Mutations in an antibody Fv modeled against a TF-B3 domain protein

The binder, an antibody Fv, covered a surface of strands, short helical segments and loops on a TF-B3 domain-containing protein from Crotonoideae. All structures and all gains or losses of affinity reported here were computed, not measured.

Target: MSSSTPSDHSSSSLPIFCKSLTIVDVEKKLSVPTKALKHLPSFGDNHHLYIEAMDDRGYFWSFQCSIRRNGHPKPTLSSRTWLPFVRYRNLTVGDTIKLYKEYDHFTGVNYKIQVDIIRKN

Starting binder: VH: QVQLVESGGGLVKPGGSLRLSCAASGFTYGPMQMTWIRQAPGQGLEWVSYINVIVDLKYYADSVKGRFTISRDNAKNSLFLQMNSLRVEDTAVYYCARNGRYNSLDVWGQGTTVTVSS VL: DIQMTQSPSSLSASVGDRVTITCRASQSIKDFLNWYQQKPGKAPKLLIYAADKLESGVPSRFSGSGSGTDFTLTISSLQPEDFATYYCQQGKYPSSLTFGQGTRLEIK

This is the structural model for those sequences.
Amino acid sequence: MSSSTPSDHSSSSLPIFCKSLTIVDVEKKLSVPTKALKHLPSFGDNHHLYIEAMDDRGYFWSFQCSIRRNGHPKPTLSSRTWLPFVRYRNLTVGDTIKLYKEYDHFTGVNYKIQVDIIRKN
Amino acid sequence: QVQLVESGGGLVKPGGSLRLSCAASGFTYGPMQMTWIRQAPGQGLEWVSYINVIVDLKYYADSVKGRFTISRDNAKNSLFLQMNSLRVEDTAVYYCARNGRYNSLDVWGQGTTVTVSS
Amino acid sequence: DIQMTQSPSSLSASVGDRVTITCRASQSIKDFLNWYQQKPGKAPKLLIYAADKLESGVPSRFSGSGSGTDFTLTISSLQPEDFATYYCQQGKYPSSLTFGQGTRLEIK
């Protein structure tokens, strides 16, 4: 008896990445998982690009994504564009974010950022 | 309280220039998109321009492209609309507004009047 | 650019009537449809965002519906203070946050 995945209709809902936030993510900048890089626009010769994402409350955010020039590429969302989101959503260590990619015929690629807040007594 | 106050309207001849200002106060941390809207006498609302005030992302209505420039002074928490090569059809009350959820315009200024005539 | 078309351009109704105003987008905007009320001499006021979500402080007699291209604003029991012009506006594409041409509502 082989185990098989149930019918998978999640292609439109698969996140580029899902991350539990660390202290650095909450206080400084977001380290983006390297595997997400293939889903981001090409940097070309630039050191950064902007990702406009809608959050799960309907607000739009522009995140500056930067990448290391040498060695192991590590994309990050800069503190100037990331920390206002952290403060507005009251994010803390252990909270989870997901970034999704959508295609729209009129505007091309669109991003969504979802927050799962973890509040325990 | 979030408040927006426009200024800089006035009378100007066709071909002239005018710079509108929008002073914002009471904003907390949050999304930072702003929009200019205008309304000609007896007419409907017309979207003019959009900016994300954190990044240099700007959009313009076709009717004003190449003539109007939206900008922001981060230090003064102020939004500007530089209007060049003004035409009679640019005559309107100009509003600045904050973009909220779903790019709704949830806070509006009281408007400033621009009159373009010879 | 996205064209937003409202219907009717104007209407008259009595206090207590149920009023319906429609808005059509030239292409799908999903649920990114916002409604505004404007009284003479004043700035517009947001009533409804995301097609059917009531802005804080707006009376519950206002409601919205629709998705995709076809949207409706309904006033369930018209009040004298509802005399105004109503606008729809698309929010999905910030490259053209366009408005409908407006619907003028007169109270008899």
């Amino acid at each position: 008896m082989s185990s098989s995945t149930p019918s998978d209709h999640s292609s439109s809902s698969l996140p580029i990445f899902c991350k539990s936030l660390t202290i650095v993510d909450v206080e400084k900048k977001l380290s983006v998982p390297t595997k997400a890089l293939k889903h981001l626009p090409s940097f070309g010769d630039n050191h950064h690009l902007y990702i406009e994402a809608m959050d799960d409350r309907g607000y739009f955010w522009s995140f500056q994504c930067s990448i290391r020039r040498n060695g192991h590429p590590k994309p990050t969302l800069s503190s100037r564009t990331w920390l206002p989101f952290v403060r507005y959503r009251n994010l803390t260590v252990g909270d989870t974010i997901k970034l999704y990619k959508e295609y729209d015929h009129f505007t091309g690629v669109n991003y969504k950022i979802q927050v799962d807040i973890i509040r325990k007594n | 309280q979030v408040q927006l106050v426009e200024s800089g309207g006035g009378l100007v001849k066709p071909g002239g220039s005018l710079r509108l200002s929008c002073a914002a106060s009471g904003f907390t941390y949050g999304p930072m998109q702003m929009t200019w809207i205008r309304q000609a006498p007896g007419q409907g609302l017309e979207w003019v321009s959009y900016i994300n005030v954190i990044v240099d992302l700007k959009y313009y209505a076709d009717s004003v492209k190449g003539r109007f420039t939206i900008s922001r002074d981060n230090a003064k928490n102020s939004l500007f609309l530089q209007m060049n090569s003004l035409r009679v059809e640019d005559t309107a009350v100009y509003y600045c507004a904050r973009n909220g959820r779903y790019n709704s315009l949830d806070v509006w200024g009281q408007g400033t009047t621009v009159t373009v005539s010879s | 650019d996205i064209q937003m078309t409202q219907s009717p351009s104007s209407l008259s109704a009595s206090v207590g009537d149920r009023v319906t105003i429609t808005c059509r987008a030239s292409q799908s905007i999903k649920d990114f449809l916002n409604w505004y009320q404007q009284k003479p001499g004043k700035a517009p006021k947001l009533l409804i965002y995301a097609a059917d979500k009531l802005e804080s402080g707006v009376p519950s007699r206002f409601s919205g519906s629709g998705s995709g291209t076809d949207f409706t604003l309904t006033i369930s029991s018209l009040q004298p203070e509802d005399f105004a012009t109503y606008y729809c506006q698309q929010g999905k594409y910030p490259s053209s946050l366009t408005f409908g041409q407006g619907t003028r509502l007169e109270i008899k």

Binder residues carry the prefix H: (heavy chain) or L: (light chain), target residues carry none, and numbering is sequential along each chain. At the start, CDR-H1 lay against Y59, F60, W61, R87 and Y88, CDR-H2 against Y50, S62 and R80, and CDR-H3 against G58 to F60. The light chain met M54, F60, D104 and T107. Each design was made from the running best, initially the starting binder, and compared with it.

Introduced together, H:Y29F, H:R101G and L:F32W greatly compromised the predicted affinity. H:Y29 had packed on R87, H:R101 had hydrogen-bonded to Y59, and L:F32 had lain against M54 and F60. Glycine removed the side chain facing Y59, but no reliable pose emerged to show which mutation mattered.

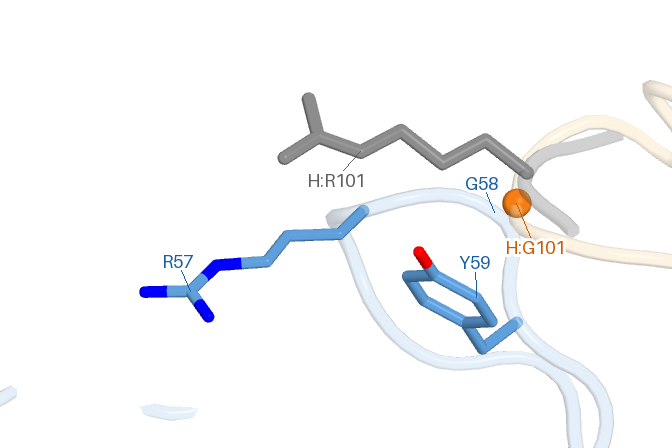
H:R101G beside R57, G58 and Y59, with the old side chain gray, the new one orange and target residues blue, as in the other close-ups. Here and below, any dashes link polar atoms that lie close in one sampled model; the text goes by what most predictions agree on, which may be fewer bonds.

The design with H:Y29Q, H:G100T and H:R101Y was probably a much worse binder. It gave up the ring against R87 and the arginine at Y59, and added a branched side chain where H:G100 had grazed G58 and Y59. Crowding was possible, although the pose was too uncertain to tell.

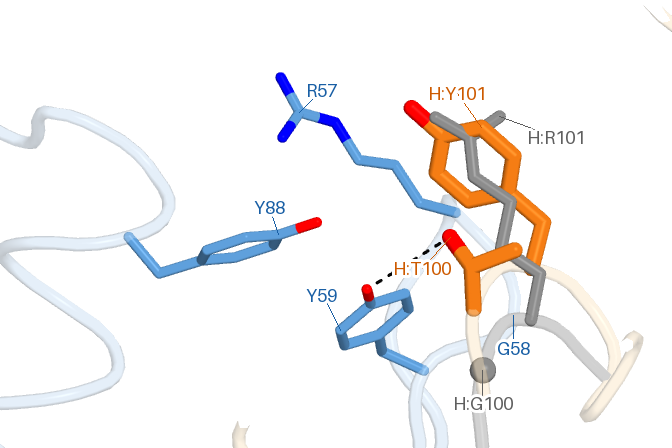
H:R101Y and H:G100T with R57, G58, Y59 and Y88.

Modeling suggested that, upon H:G30L and H:V55I, the binder gained affinity. In CDR-H2, H:I55 kept the valine's packing on Y50, though not on S62, while H:L30 made no stable contact. H:M32 gained W61 and H:R101 gained G58, whereas H:P31 lost Y59 and W61. These exchanges did not clearly explain the gain. Both mutations entered the running best.

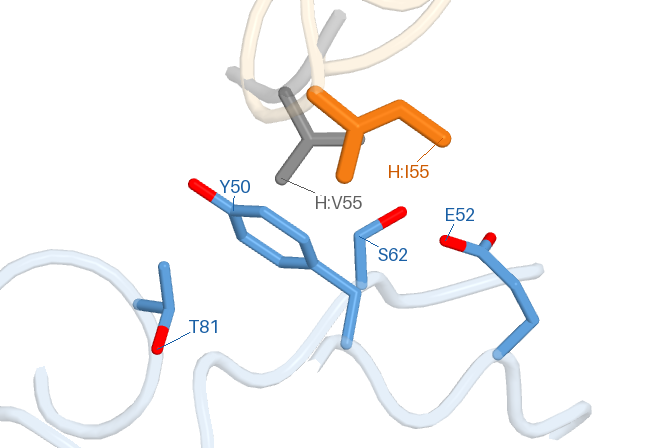
H:V55I with Y50, E52, S62 and T81.

H:M32I with H:R101G gave a far lower predicted affinity. H:I32 retained W61 and added Y88, but glycine only brushed R57, G58 and Y59, where the long arginine side chain had packed. The pose shifted, and although H:I54 reached R80, the H:N52 hydrogen bond to S62 and the H:N103 contact with F60 disappeared. The arginine may have helped to seat neighboring loops.

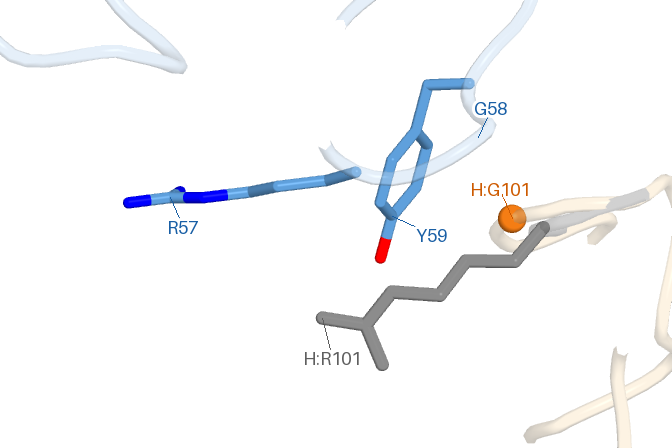
H:R101G with R57, G58 and Y59.

The combination of H:Y29F and H:N52R probably bound much less well. H:R52 traded a hydrogen bond to S62 for a salt bridge with E52, and H:F29 lost the tyrosine's contact, by then with Y88. The binder shifted, gaining packing on F106 and exchanging H:M32 for H:P31 at W61. A new charge pair apparently could not offset these disturbances.

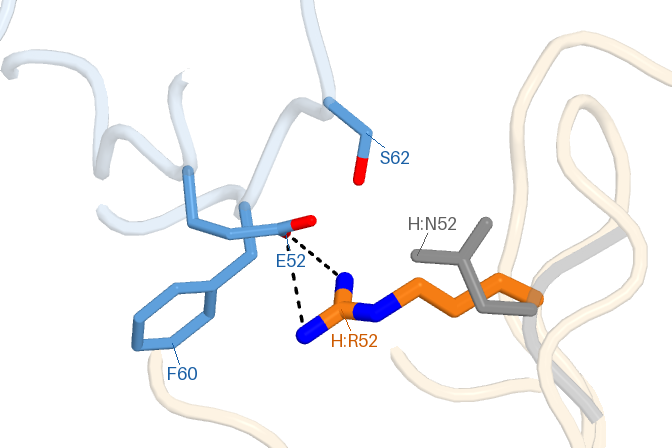
H:N52R with E52, F60 and S62.

Upon H:M32F and H:I55V, the modeled binder lost affinity. H:F32 packed on Y59 instead of W61, and H:Y29 came away from Y88. Valine, one carbon shorter than isoleucine, no longer held Y50. Reduced hydrophobic packing in either loop could have accounted for the decline.

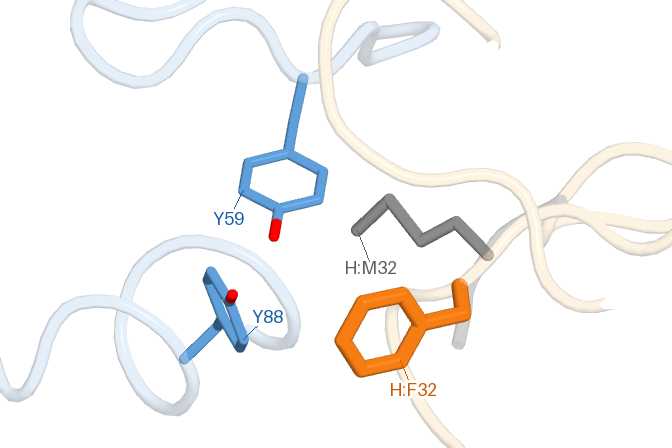
H:M32F with Y59 and Y88, the old binder laid onto the new pose.

Introducing H:Y29G and H:D106Y sharply reduced the predicted affinity. Glycine removed the ring that had rested on Y88, and a bulky tyrosine replaced a CDR-H3 aspartate that had scarcely reached Y59. The variant could not be placed with confidence, so its contacts were unknown.

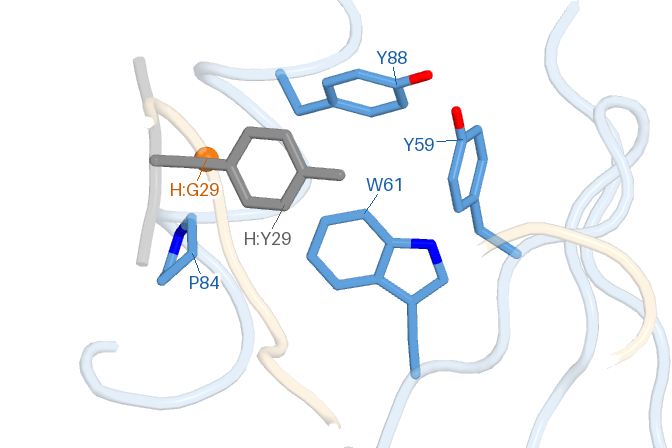
H:Y29G, laid onto the earlier pose, with Y59, W61, P84 and Y88.

A design carrying H:Q33V, H:G100M and L:K92R was probably a far weaker binder, and it too lacked a dependable pose. Valine could not replace the hydrogen bond from H:Q33 to the F60 backbone, and methionine needed room beside G58 and Y59. The light-chain mutation, the most conservative, preserved the positive charge that had paired with D104.

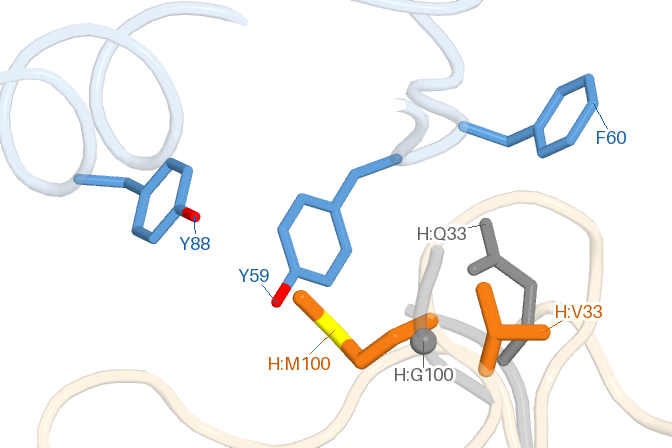
H:G100M and H:Q33V, laid onto the earlier pose, with Y59, F60 and Y88.

Modeling indicated that H:V53P, H:N103R and L:F32Y raised affinity. H:R103 kept the packing on F60 and added a salt bridge with E52, a plausible source of the gain, since this time the acid was reached with the S62 hydrogen bond intact. L:Y32 still covered M54 and F60, and H:P53, like the valine, made no lasting contact. H:L30 settled on Y59 and Y88, and H:P31 regained Y59, while H:M32 left W61. All three mutations were carried forward, their separate effects unresolved.

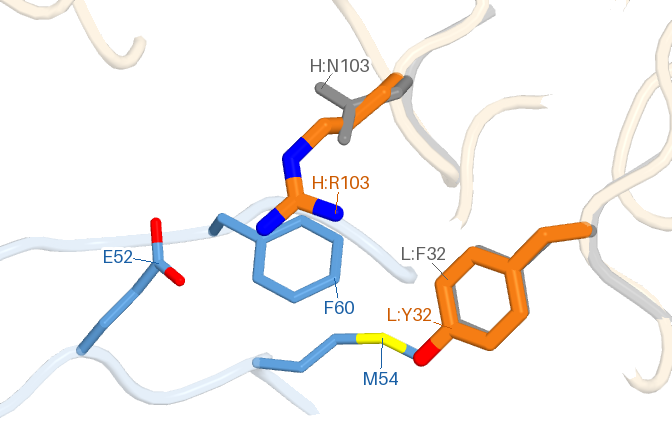
L:F32Y and H:N103R with E52, M54 and F60.

With H:Y29F and H:L30I, the predicted affinity fell. H:Y29 had packed on R87 and Y88, and H:L30 on Y59 and Y88, but neither replacement held a contact. H:P31 also lost Y59, and H:I54 lost S62. This patch seemed sensitive even to the removal of a hydroxyl or the relocation of a methyl branch.

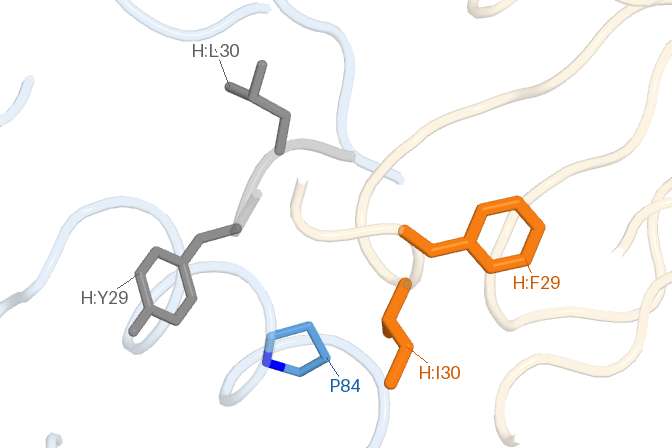
H:Y29F and H:L30I with P84, the old binder laid onto the new pose.

The CDR-H2 mutations H:N52D, H:I54P and H:I55Y probably made a worse binder. H:D52 kept the hydrogen bond to S62 but placed a negative charge near E52, which was likely repulsive. Proline only skimmed Y50 and S62, where H:I54 had packed. H:Y55 covered both residues, evidently without compensating, and H:L30 lost Y59.

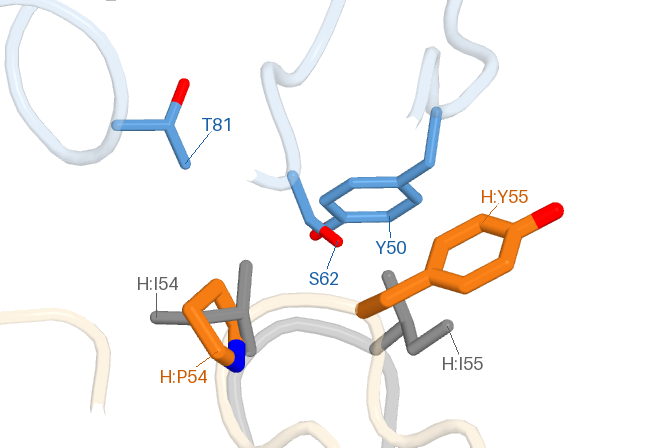
H:I55Y and H:I54P with Y50, S62 and T81.

According to the modeling, H:P31Y with H:I55V cost the binder much of its affinity. The compact proline had fitted against Y59, F60 and W61, whereas tyrosine met W61 and P84. H:Y29 lost R87 and Y88, and H:L30 lost Y59, suggesting that the larger ring displaced its neighbors. H:V55 again failed to hold Y50.

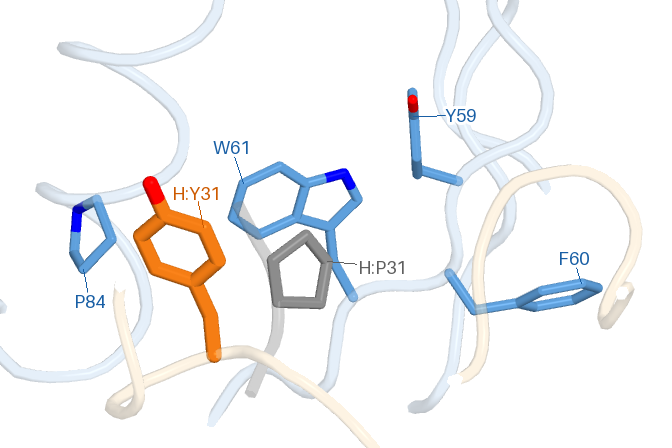
H:P31Y with Y59, F60, W61 and P84.

Together, H:P31A, H:I55V and L:K30R lowered the predicted affinity substantially. Alanine kept none of the proline's aromatic contacts, although H:V55 retained Y50 here. L:K30 had formed a salt bridge with D104, while arginine paired with E102 and approached the like-charged K112. Lost packing and charge repulsion may both have contributed.

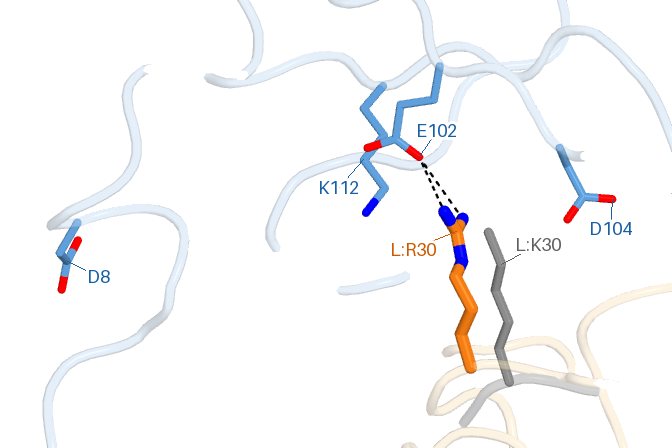
L:K30R with D8, E102, D104 and K112.

The design with H:M32P and L:K92R was probably a better binder. Neither methionine nor proline at H:32 had a stable target contact, and L:R92 kept the salt bridge with D104, so the contacts did not explain the gain. Proline might have stiffened CDR-H1 in a useful shape. Both mutations joined the running best, which suggested that L:K92R had not driven the earlier loss alongside H:Q33V and H:G100M.

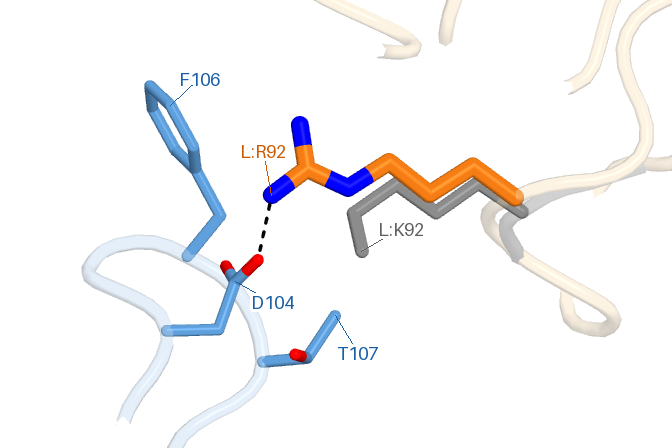
L:K92R with D104, F106 and T107.

Modeling suggested that, upon H:Y29V, H:G100L and H:R103F, the binder suffered a large loss of affinity. Valine replaced a ring spanning P84, R87 and Y88, leucine added bulk beside G58 and Y59, and phenylalanine could not form a salt bridge with E52. No trustworthy pose was available to separate these effects.

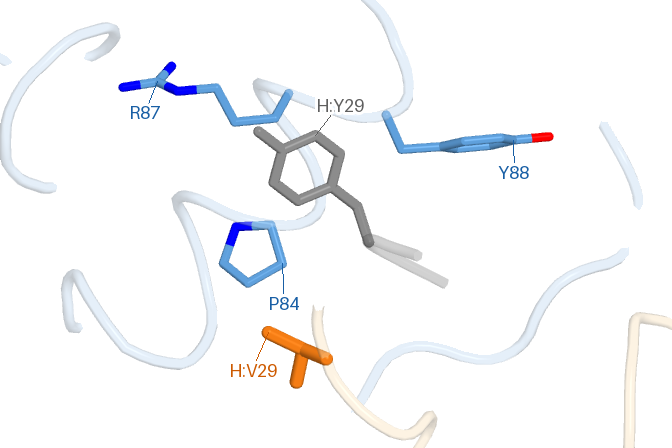
H:Y29V, laid onto the earlier pose, with P84, R87 and Y88.

Introduced into the binder, H:N52Y and L:Y93R gave a much weaker predicted affinity. H:Y52 hydrogen-bonded to E52 instead of S62 and packed on both. H:I54 moved from Y50 and S62 to R80, perhaps displaced by the ring, and H:P31 lost F60. In CDR-L3, arginine gave up the tyrosine's packing on F106 and T107, although L:S28 picked up F106.

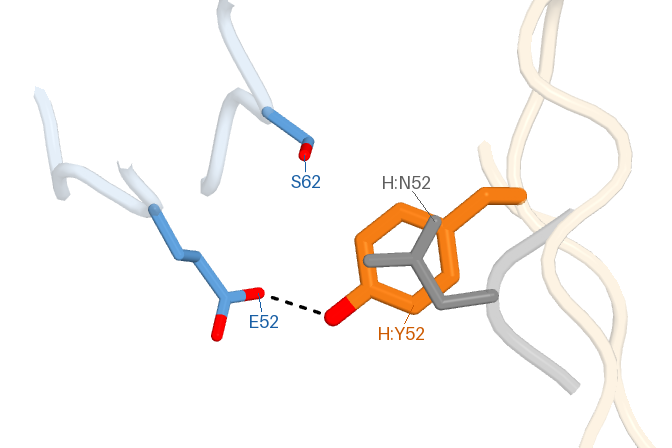
H:N52Y with E52 and S62.

The best design overall carried H:G30L, H:M32P, H:V53P, H:V55I, H:N103R, L:F32Y and L:K92R. It had a confidently modeled interface and was predicted to bind far better than the starting binder.

Final binder: VH: QVQLVESGGGLVKPGGSLRLSCAASGFTYLPPQMTWIRQAPGQGLEWVSYINPIIDLKYYADSVKGRFTISRDNAKNSLFLQMNSLRVEDTAVYYCARNGRYRSLDVWGQGTTVTVSS VL: DIQMTQSPSSLSASVGDRVTITCRASQSIKDYLNWYQQKPGKAPKLLIYAADKLESGVPSRFSGSGSGTDFTLTISSLQPEDFATYYCQQGRYPSSLTFGQGTRLEIK

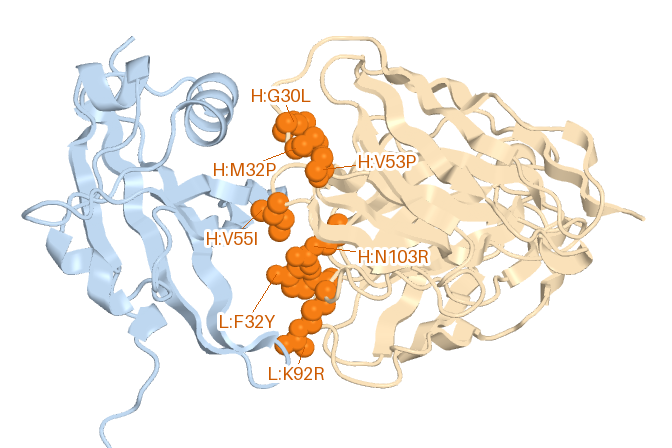
The final complex, with the target pale blue, the binder pale orange and side chains that differ from the start as orange spheres.

The predictions favored close hydrophobic packing on the target's exposed aromatic residues, though no mutation was tested alone. CDR-H1 did best with tyrosine at H:29 against P84, R87 and Y88, leucine at H:30 against Y59 and Y88, and proline at H:31 against Y59 to W61. Isoleucines at H:54 and H:55 suited Y50, and aromatic rings at L:32 and L:93 covered M54 and F60, and F106 and T107, respectively. Prolines were accommodated at H:32 and H:53, which made no steady contact.

The favored polar contacts were hydrogen bonds from H:Q33 to the F60 backbone, H:N52 to S62, H:R101 to Y59, and the H:Y102 backbone to that of G58, together with salt bridges from H:R103 to E52 and from L:K30 and L:R92 to D104. The predictions disfavored designs that replaced H:Y29, H:P31 or H:R101, added a side chain at H:G100, shortened H:I55, or put a bulky or acidic residue at H:52.